Design review of an antibody Fv against a Bacillaceae group-specific protein

Target sequence: MRFDEQPVTVDENVNVFAAIPEDGTVIGTATQEELQMAQELECRHLAHMRLMDSNIQIQGASYKELLQEYLEFETKSAEFWKAIYKRLDVPWEWILRIDLAHGYIYVINPFDDEVID

Starting Fv, heavy chain (HC) and light chain (LC): VH: DVQLQESGPSLVKPSQTLSLTCSVTGDSIARGSWSWIRKFPGNRLEYMGYVNERGKARYNPSLKSRISITRDTSKNQYYLDLNSVTTEDTATYYCANGPLDYWGQGTLVTVSA VL: DIVLTQSPATLSVTPGNSVSLSCRASQSVNKLLHWYQQKSHESPRLLIKFASESVSGIPSRFSGSGSGTDFTLSINSVETEDFGMYFCQQSIRQPYTFGGGTKLEIK

Computed backbone of the complex, before any changes:
Amino acid sequence: MRFDEQPVTVDENVNVFAAIPEDGTVIGTATQEELQMAQELECRHLAHMRLMDSNIQIQGASYKELLQEYLEFETKSAEFWKAIYKRLDVPWEWILRIDLAHGYIYVINPFDDEVID
Amino acid sequence: DVQLQESGPSLVKPSQTLSLTCSVTGDSIARGSWSWIRKFPGNRLEYMGYVNERGKARYNPSLKSRISITRDTSKNQYYLDLNSVTTEDTATYYCANGPLDYWGQGTLVTVSA
Amino acid sequence: DIVLTQSPATLSVTPGNSVSLSCRASQSVNKLLHWYQQKSHESPRLLIKFASESVSGIPSRFSGSGSGTDFTLSINSVETEDFGMYFCQQSIRQPYTFGGGTKLEIK
């Protein structure tokens, strides 16, 4: 999942990641609507991260509103990715990303030798 | 739009090194992966390998130790070197991007004494 | 390596008729199966990506279906410009592999 969630590591007798394609394998193309939503969500995520990195102190009532906006973002992001996994009909074990410049949906494979670079 | 063009010799003698250049326009080879494919007489296509955005190459095991794929991002070019060629390496060689949706025009390389 | 078996090897058709080309994989490729057309003295041209996704600039008479190991390219109302070689290609596992091709020719 996009939210820093990592696949559950299982013991050596159950290698759920053996079927994951090579790191960076393109598995689909984002629709125009999906790409627009991904760009919007990325923009909102970056804005939240910049606020967290700043020295600006947030007042209590404004903090509650900001937290509510962040929770809405997390919910929309989860729904967005759930819809993509369903549309592409791919296993939950595959960690997906979107190349916002080209619209490619691709796999991250943490067990591929390429990732160790 | 992305365009790829192969260049290099059309005739190579057995045991020599086949060297080809792919010139890319409309995109930077510093991003994404860039591939070499060849087509033998008889319409058999073989994926040879690629170089990725970090400059690391991966090769078809059938070509192990004979093949080298490198790049020069300042010239926006990437290269194929195939060592110790035989007549069985006679083919049309294509460059293509990683997903194989943009292909060069192809260049016929004949290996003959 | 994943073997892609295309059938038939040659398909003769009268223009205006519809045809289907088969590609079977030796193991599951999910939907990571692509179709190319190659005419004499030309480079391969991508027709269908990811089993069934349309490609910009490709006539709508080309369509693809399938998942896993069985895939079909359909050409509705074949035109004279469609004659040539057709290849399937998988991208789920390196090295990428191609099918042996189907030659589409005029009957």
């Amino acid at each position: 999942m996009r939210f820093d969630e990592q696949p559950v590591t299982v013991d050596e007798n159950v290698n759920v990641f053996a079927a994951i394609p090579e790191d960076g394998t393109v598995i689909g193309t984002a629709t125009q609507e999906e790409l627009q939503m991904a760009q919007e969500l990325e923009c909102r995520h970056l804005a939240h991260m910049r606020l967290m990195d700043s020295n600006i102190q947030i007042q209590g009532a404004s903090y509650k509103e900001l937290l509510q906006e962040y929770l809405e973002f997390e919910t929309k992001s989860a729904e967005f990715w759930k819809a993509i996994y369903k549309r592409l009909d791919v296993p939950w074990e595959w960690i997906l990303r979107i190349d916002l410049a080209h619209g490619y949906i691709y796999v991250i494979n943490p067990f591929d030798d390429e990732v160790i670079d | 739009d992305v365009q790829l063009q192969e260049s290099g010799p059309s005739l190579v003698k057995p045991s020599q090194t086949l060297s080809l250049t792919c010139s890319v326009t409309g995109d930077s080879i510093a991003r994404g992966s860039w591939s070499w494919i060849r087509k033998f007489p008889g319409n058999r296509l073989e994926y040879m390998g690629y170089v990725n955005e970090r400059g690391k190459a991966r090769y078809n095991p059938s070509l192990k130790s004979r093949i080298s794929i490198t790049r020069d991002t300042s010239k926006n070019q990437y290269y194929l070197d195939l060592n110790s060629v035989t007549t069985e390496d006679t083919a049309t060689y294509y460059c293509a991007n990683g997903p194989l949706d943009y292909w060069g025009q192809g260049t016929l390389v004949t290996v003959s004494a | 390596d994943i073997v892609l078996t295309q059938s038939p090897a040659t398909l003769s058709v009268t223009p205006g008729n519809s045809v289907s080309l088969s590609c079977r994989a030796s193991q599951s490729v999910n939907k990571l199966l692509h179709w190319y057309q190659q005419k004499s003295h030309e480079s391969p041209r991508l027709l269908i990506k990811f089993a069934s996704e349309s490609v910009s600039g490709i006539p709508s008479r080309f369509s693809g279906s399938g998942s896993g190991t069985d895939f079909t390219l359909s050409i509705n109302s074949v035109e004279t410009e469609d004659f040539g070689m057709y290849f399937c290609q998988q991208s789920i596992r390196q090295p990428y592999t191609f099918g042996g091709g189907t030659k589409l020719e005029i009957k």

The site spanned a strand at target Ile27 to Thr29, loops around Glu22 and Trp94, and the acidic tail. The LC covered the strand and Trp94, HC CDR-H3 lay against Tyr104, and CDR-H2 made polar contacts with Glu22, Glu114 and Asp117. Residues are numbered sequentially along each chain, and those without an HC or LC label belong to the target. All structures and binding outcomes were computed rather than measured. Each mutant was compared with the parent, meaning the best design up to that point.

The first mutant carried HC Pro99Val in CDR-H3, where the proline had rested against Tyr104. As a result of this replacement, predicted affinity increased, and the mutant became the parent. The valine only grazed Val26. LC Asn30 gained a hydrogen bond to the Asp89 backbone, while HC Asn52 and HC Arg58 let go of Glu114. These contacts do not readily explain the gain, though removing proline's backbone constraint may have let the Fv settle differently.

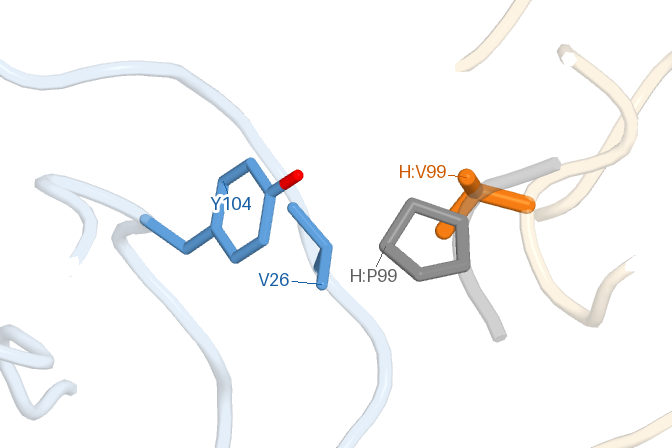
HC Pro99Val near Val26 and Tyr104, with the old side chain in gray, the new one in orange and target residues in blue. These views use one predicted model apiece and draw its polar contacts as dashes; the discussion ignores those that don't recur across predictions.

The next mutant combined LC Phe50Tyr and LC Arg93Glu. The phenylalanine had covered Val26, Ile27 and Gly28, and the arginine had brushed Ala19 and Ile20. As a result of the pair, predicted affinity toward the target was lost, and the parent was kept. The tyrosine preserved the packing and added a hydrogen bond to the Val26 backbone, while the glutamate made no lasting contact. A charge reversal facing an acidic target may have been costly, but the replacements were not tested separately.

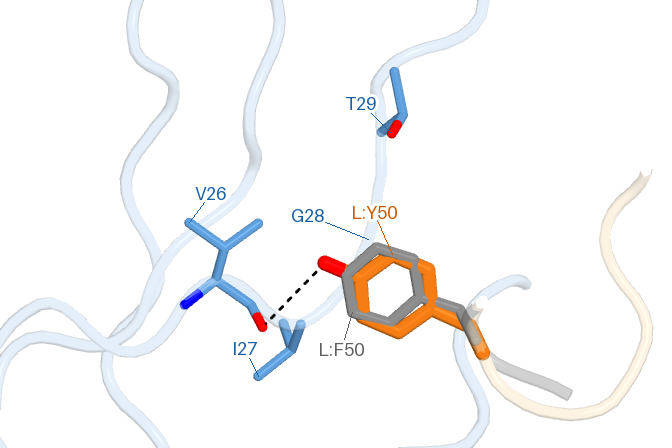
LC Phe50Tyr beside Val26, Ile27, Gly28 and Thr29.

HC Arg58Asn was then paired with LC Phe50Leu. The arginine had lain against Glu22 and formed salt bridges with it and Asp112, while the phenylalanine covered Val26 to Gly28. With these replacements, predicted binding weakened sharply, and both were dropped. The complex could not be modelled reliably, so no new contacts could be read. Losing the charge, the ring or both could have been responsible.

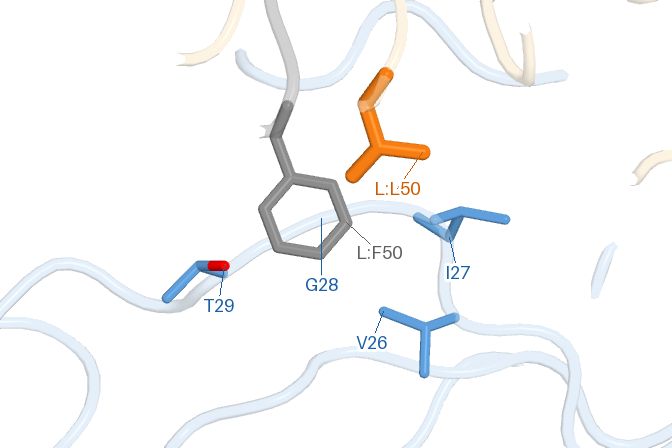
LC Phe50Leu beside Val26, Ile27, Gly28 and Thr29.

LC Ser91Lys changed a CDR-L3 residue that had only skimmed Thr25. As far as binding the target went, it was predicted to be neutral, and the serine stayed. The lysine reached Thr25 no better, which suggests that its charge found no partner. Hydrogen bonds appeared from LC Ser67 to Asp89 and from LC Tyr96 to Glu22, without evident benefit.

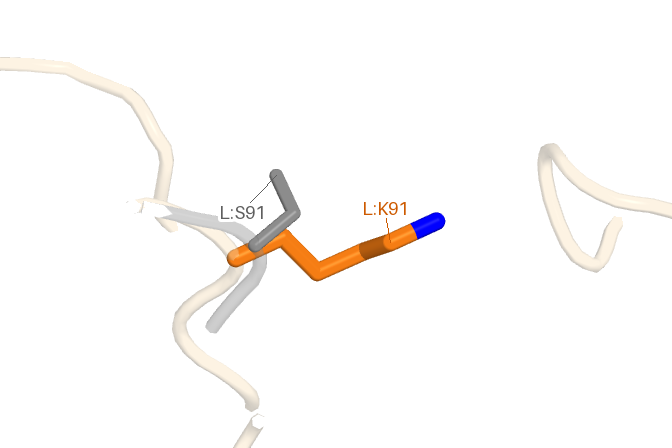
LC Ser91Lys, with no target residue near enough to be drawn.

LC Asn30Tyr replaced a CDR-L1 residue that had hydrogen-bonded to the Asp89 backbone and leaned on Trp94. As a result, modelled affinity increased, and this mutant became the parent. The tyrosine gave up the hydrogen bond and packed against Pro91 and Trp94, whose rings offer a natural surface for an aromatic side chain. HC Asn52 and HC Arg54 also formed hydrogen bonds with Glu114, and LC Glu53 settled against Thr29, so the gain may have depended partly on the surrounding fit.

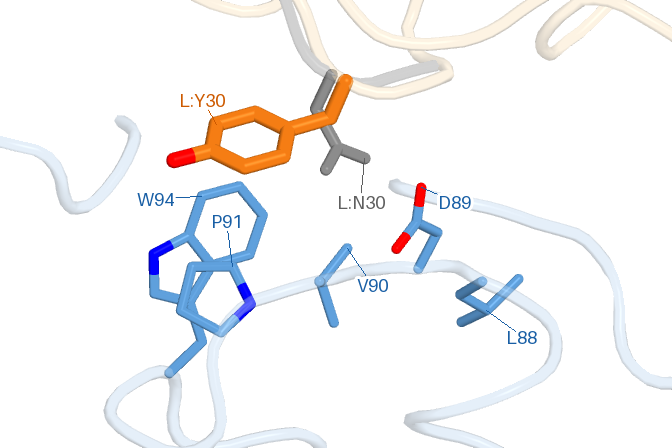
LC Asn30Tyr beside Leu88, Asp89, Val90, Pro91 and Trp94.

The following mutant joined LC Tyr30Asn with LC Gln94Asn. The tyrosine had sat on Pro91 and Trp94, and the glutamine had hardly reached Glu22. As a result of these replacements, computed affinity toward the target was lost, and neither was kept. LC Asn30 recovered its bond to Asp89 but left Pro91, and LC Asn94 packed against Glu22. LC Arg93 gained a hydrogen bond to the Ala19 backbone, while those from HC Arg54 to Glu114 and LC Ser67 to Asp89 disappeared. The cost could not be assigned to either replacement.

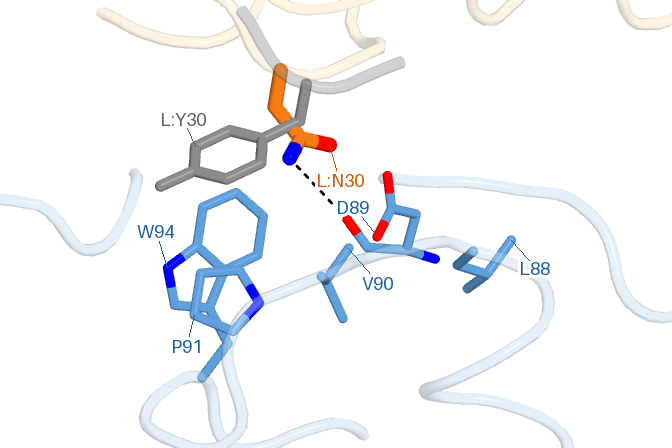
LC Tyr30Asn beside Leu88, Asp89, Val90, Pro91 and Trp94.

HC Arg58His altered the arginine that, in this parent, packed against Glu22 and formed a salt bridge with it. With this replacement, predicted binding held steady, and the parent stood. The histidine instead lay against Glu114 and hydrogen-bonded to it. The salt bridge thus appeared dispensable, perhaps because another acidic partner was within reach.

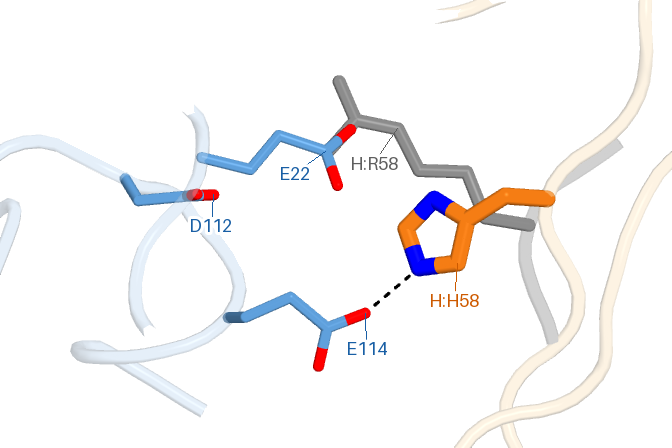
HC Arg58His among Glu22, Asp112 and Glu114.

HC Asn52Ala removed an amide that had hydrogen-bonded to Glu114. As far as predicted binding went, the replacement was neutral, and it was not adopted. The alanine made no stable contact, and HC Arg54 also lost its bond to the Glu114 backbone. Such bonds to a chain end probably contributed little, since water competes well for exposed polar groups.

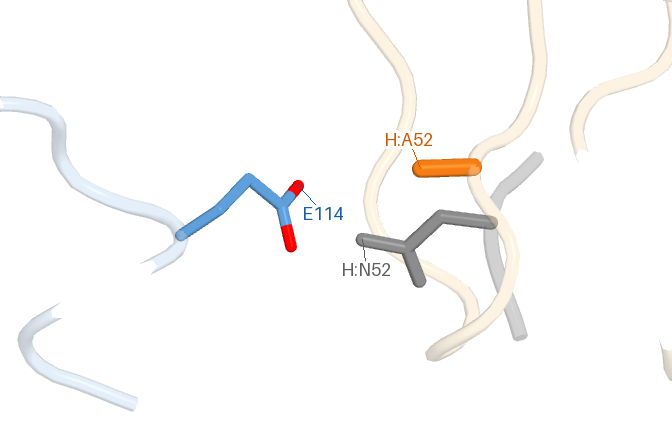
HC Asn52Ala near Glu114.

HC Arg54Lys exchanged the arginine bonded to the Glu114 backbone for another basic residue. As a result, computed affinity held, and the arginine was retained. The lysine found no consistent partner, and the bond from HC Asn52 to Glu114 went too. This again suggested that the tail provided little anchorage.

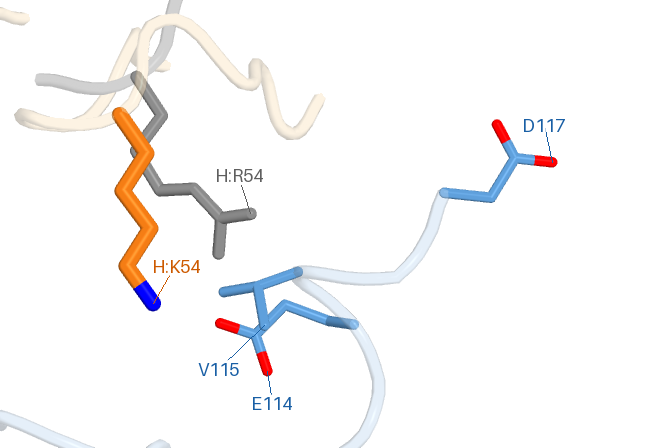
HC Arg54Lys near Glu114, Val115 and Asp117.

HC Val99Leu came together with LC Leu32Val. In the parent, the HC valine had no persistent target contact, and the LC leucine packed against Ile27. As a result of the pair, predicted affinity toward the target was gained, and both passed into the new parent. HC Leu99 reached Val26 and Tyr104, LC Val32 still met Ile27, and LC Arg93 lay against Ala19 and hydrogen-bonded to its backbone. The longer HC side chain plausibly filled a nonpolar gap while the shorter LC one allowed a closer approach, although neither effect was isolated.

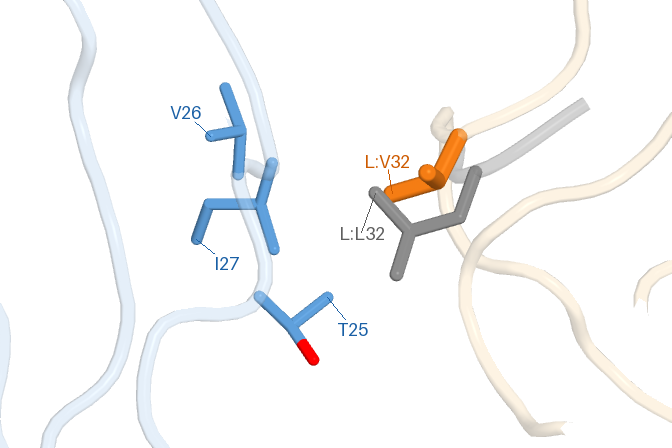
LC Leu32Val beside Thr25, Val26 and Ile27.

HC Tyr50Glu placed an acid where the tyrosine had hydrogen-bonded to Glu22. With this replacement, modelled binding held steady, and the parent was unchanged. The glutamate made no regular contact with the target. The lost bond was apparently minor, and the like charges may have stayed far enough apart to avoid a penalty.

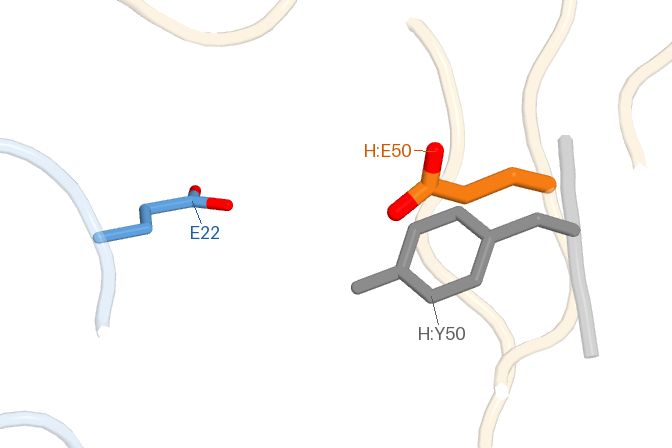
HC Tyr50Glu near Glu22.

LC Tyr30Arg and LC Ile92Lys were introduced together. The tyrosine had by then covered Val90, Pro91 and Trp94, and the isoleucine had packed against Pro21 and Trp94. As far as binding the target went, the pair was predicted to be strongly detrimental, and it was discarded. No dependable arrangement of the complex emerged. Charged groups are costly to bury and probably suited this nonpolar patch poorly despite the target's overall acidity, but their separate shares remained unknown.

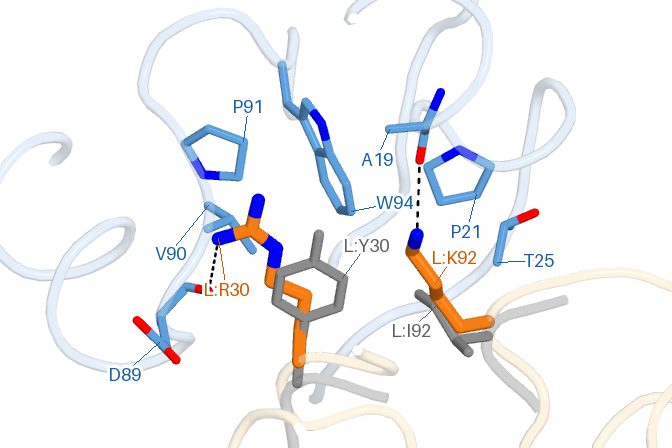
LC Tyr30Arg and LC Ile92Lys among Ala19, Pro21, Thr25, Asp89, Val90, Pro91 and Trp94.

LC Val32Ala and LC Phe50Ser shortened the side chains that rested on Ile27 and on Val26 to Gly28, respectively. As a result, predicted affinity decreased, and the parent remained. The alanine merely brushed Val26 and the serine Gly28. Hydrogen bonds from LC Lys31 to the Arg87 backbone and from LC Ser67 to Asp89 were also lost. Together the small residues left Ile27 without their packing, the likeliest cause of the decline.

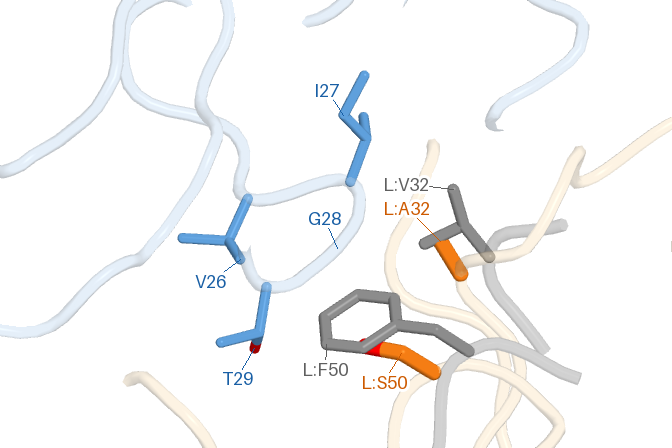
LC Val32Ala and LC Phe50Ser beside Val26, Ile27, Gly28 and Thr29.

Another mutant combined LC Tyr30Asn with LC Phe50Leu, removing the rings that lay on Val90, Pro91 and Trp94 and on Val26 to Gly28. As a result, a great deal of predicted affinity toward the target was lost, and neither replacement was carried forward. The asparagine bonded to the Asp89 backbone and touched Trp94, while the leucine kept Ile27 and Gly28 but missed Val26. LC Lys31 lost its bond to Arg87, and LC Glu53 no longer packed against Thr29. A branched side chain may fit poorly over glycine, where a flat ring can lie close to the backbone.

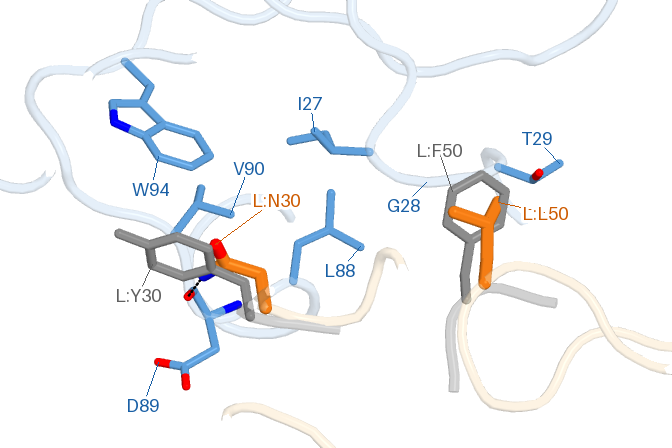
LC Tyr30Asn and LC Phe50Leu with Ile27, Gly28, Thr29, Leu88, Asp89, Val90 and Trp94.

LC Tyr30Asn was then made alone, again removing the ring from Val90, Pro91 and Trp94. With this replacement, predicted binding held steady, and the tyrosine stayed. The asparagine bonded to the Asp89 backbone and packed against Val90 and Trp94, although LC Lys31 lost its bond to Arg87. The tyrosine's earlier advantage therefore seemed to depend on its surroundings. The result also pointed to LC Phe50Leu, alone or in combination, as the source of the preceding large loss.

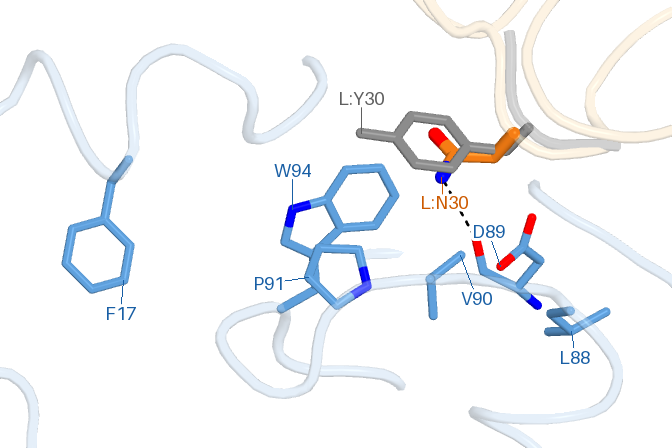
LC Tyr30Asn with Phe17, Leu88, Asp89, Val90, Pro91 and Trp94.

The best design overall carried HC Pro99Leu, LC Asn30Tyr and LC Leu32Val. Its interface was modelled with confidence, and it was predicted to bind far better than the starting Fv.

Final sequences: VH: DVQLQESGPSLVKPSQTLSLTCSVTGDSIARGSWSWIRKFPGNRLEYMGYVNERGKARYNPSLKSRISITRDTSKNQYYLDLNSVTTEDTATYYCANGLLDYWGQGTLVTVSA VL: DIVLTQSPATLSVTPGNSVSLSCRASQSVYKVLHWYQQKSHESPRLLIKFASESVSGIPSRFSGSGSGTDFTLSINSVETEDFGMYFCQQSIRQPYTFGGGTKLEIK

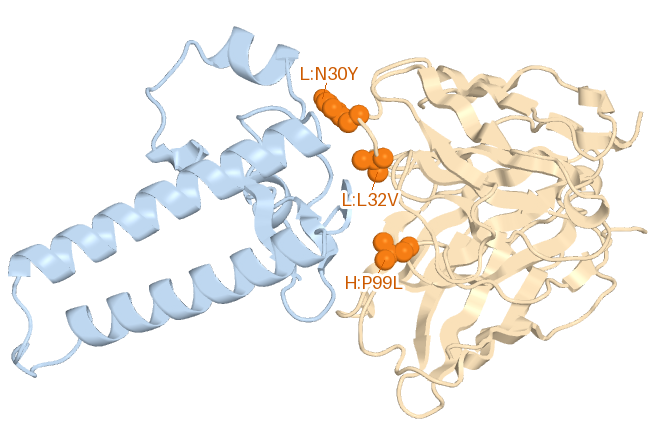
The whole final complex, with the target in pale blue, the Fv in pale orange and side chains that differ from the start as orange spheres.

Overall, the predictions favored close nonpolar packing on two patches. At Val26 to Gly28, they favored phenylalanine at LC position 50, flanked by valine at LC position 32 against Ile27 and leucine at HC position 99 against Val26 and Tyr104. Around Trp94, they favored isoleucine at LC position 92 and tyrosine at LC position 30, where asparagine did about as well in the final design. Arginine at LC position 93 suited the Ala19 backbone, though it was never tested alone, and HC position 58 accepted arginine or histidine. Single replacements at HC positions 50, 52 and 54 and LC position 91 made little difference. The predictions argued against leucine at LC position 50, shrinking LC positions 32 and 50 together, and putting positive charges at both LC positions 30 and 92.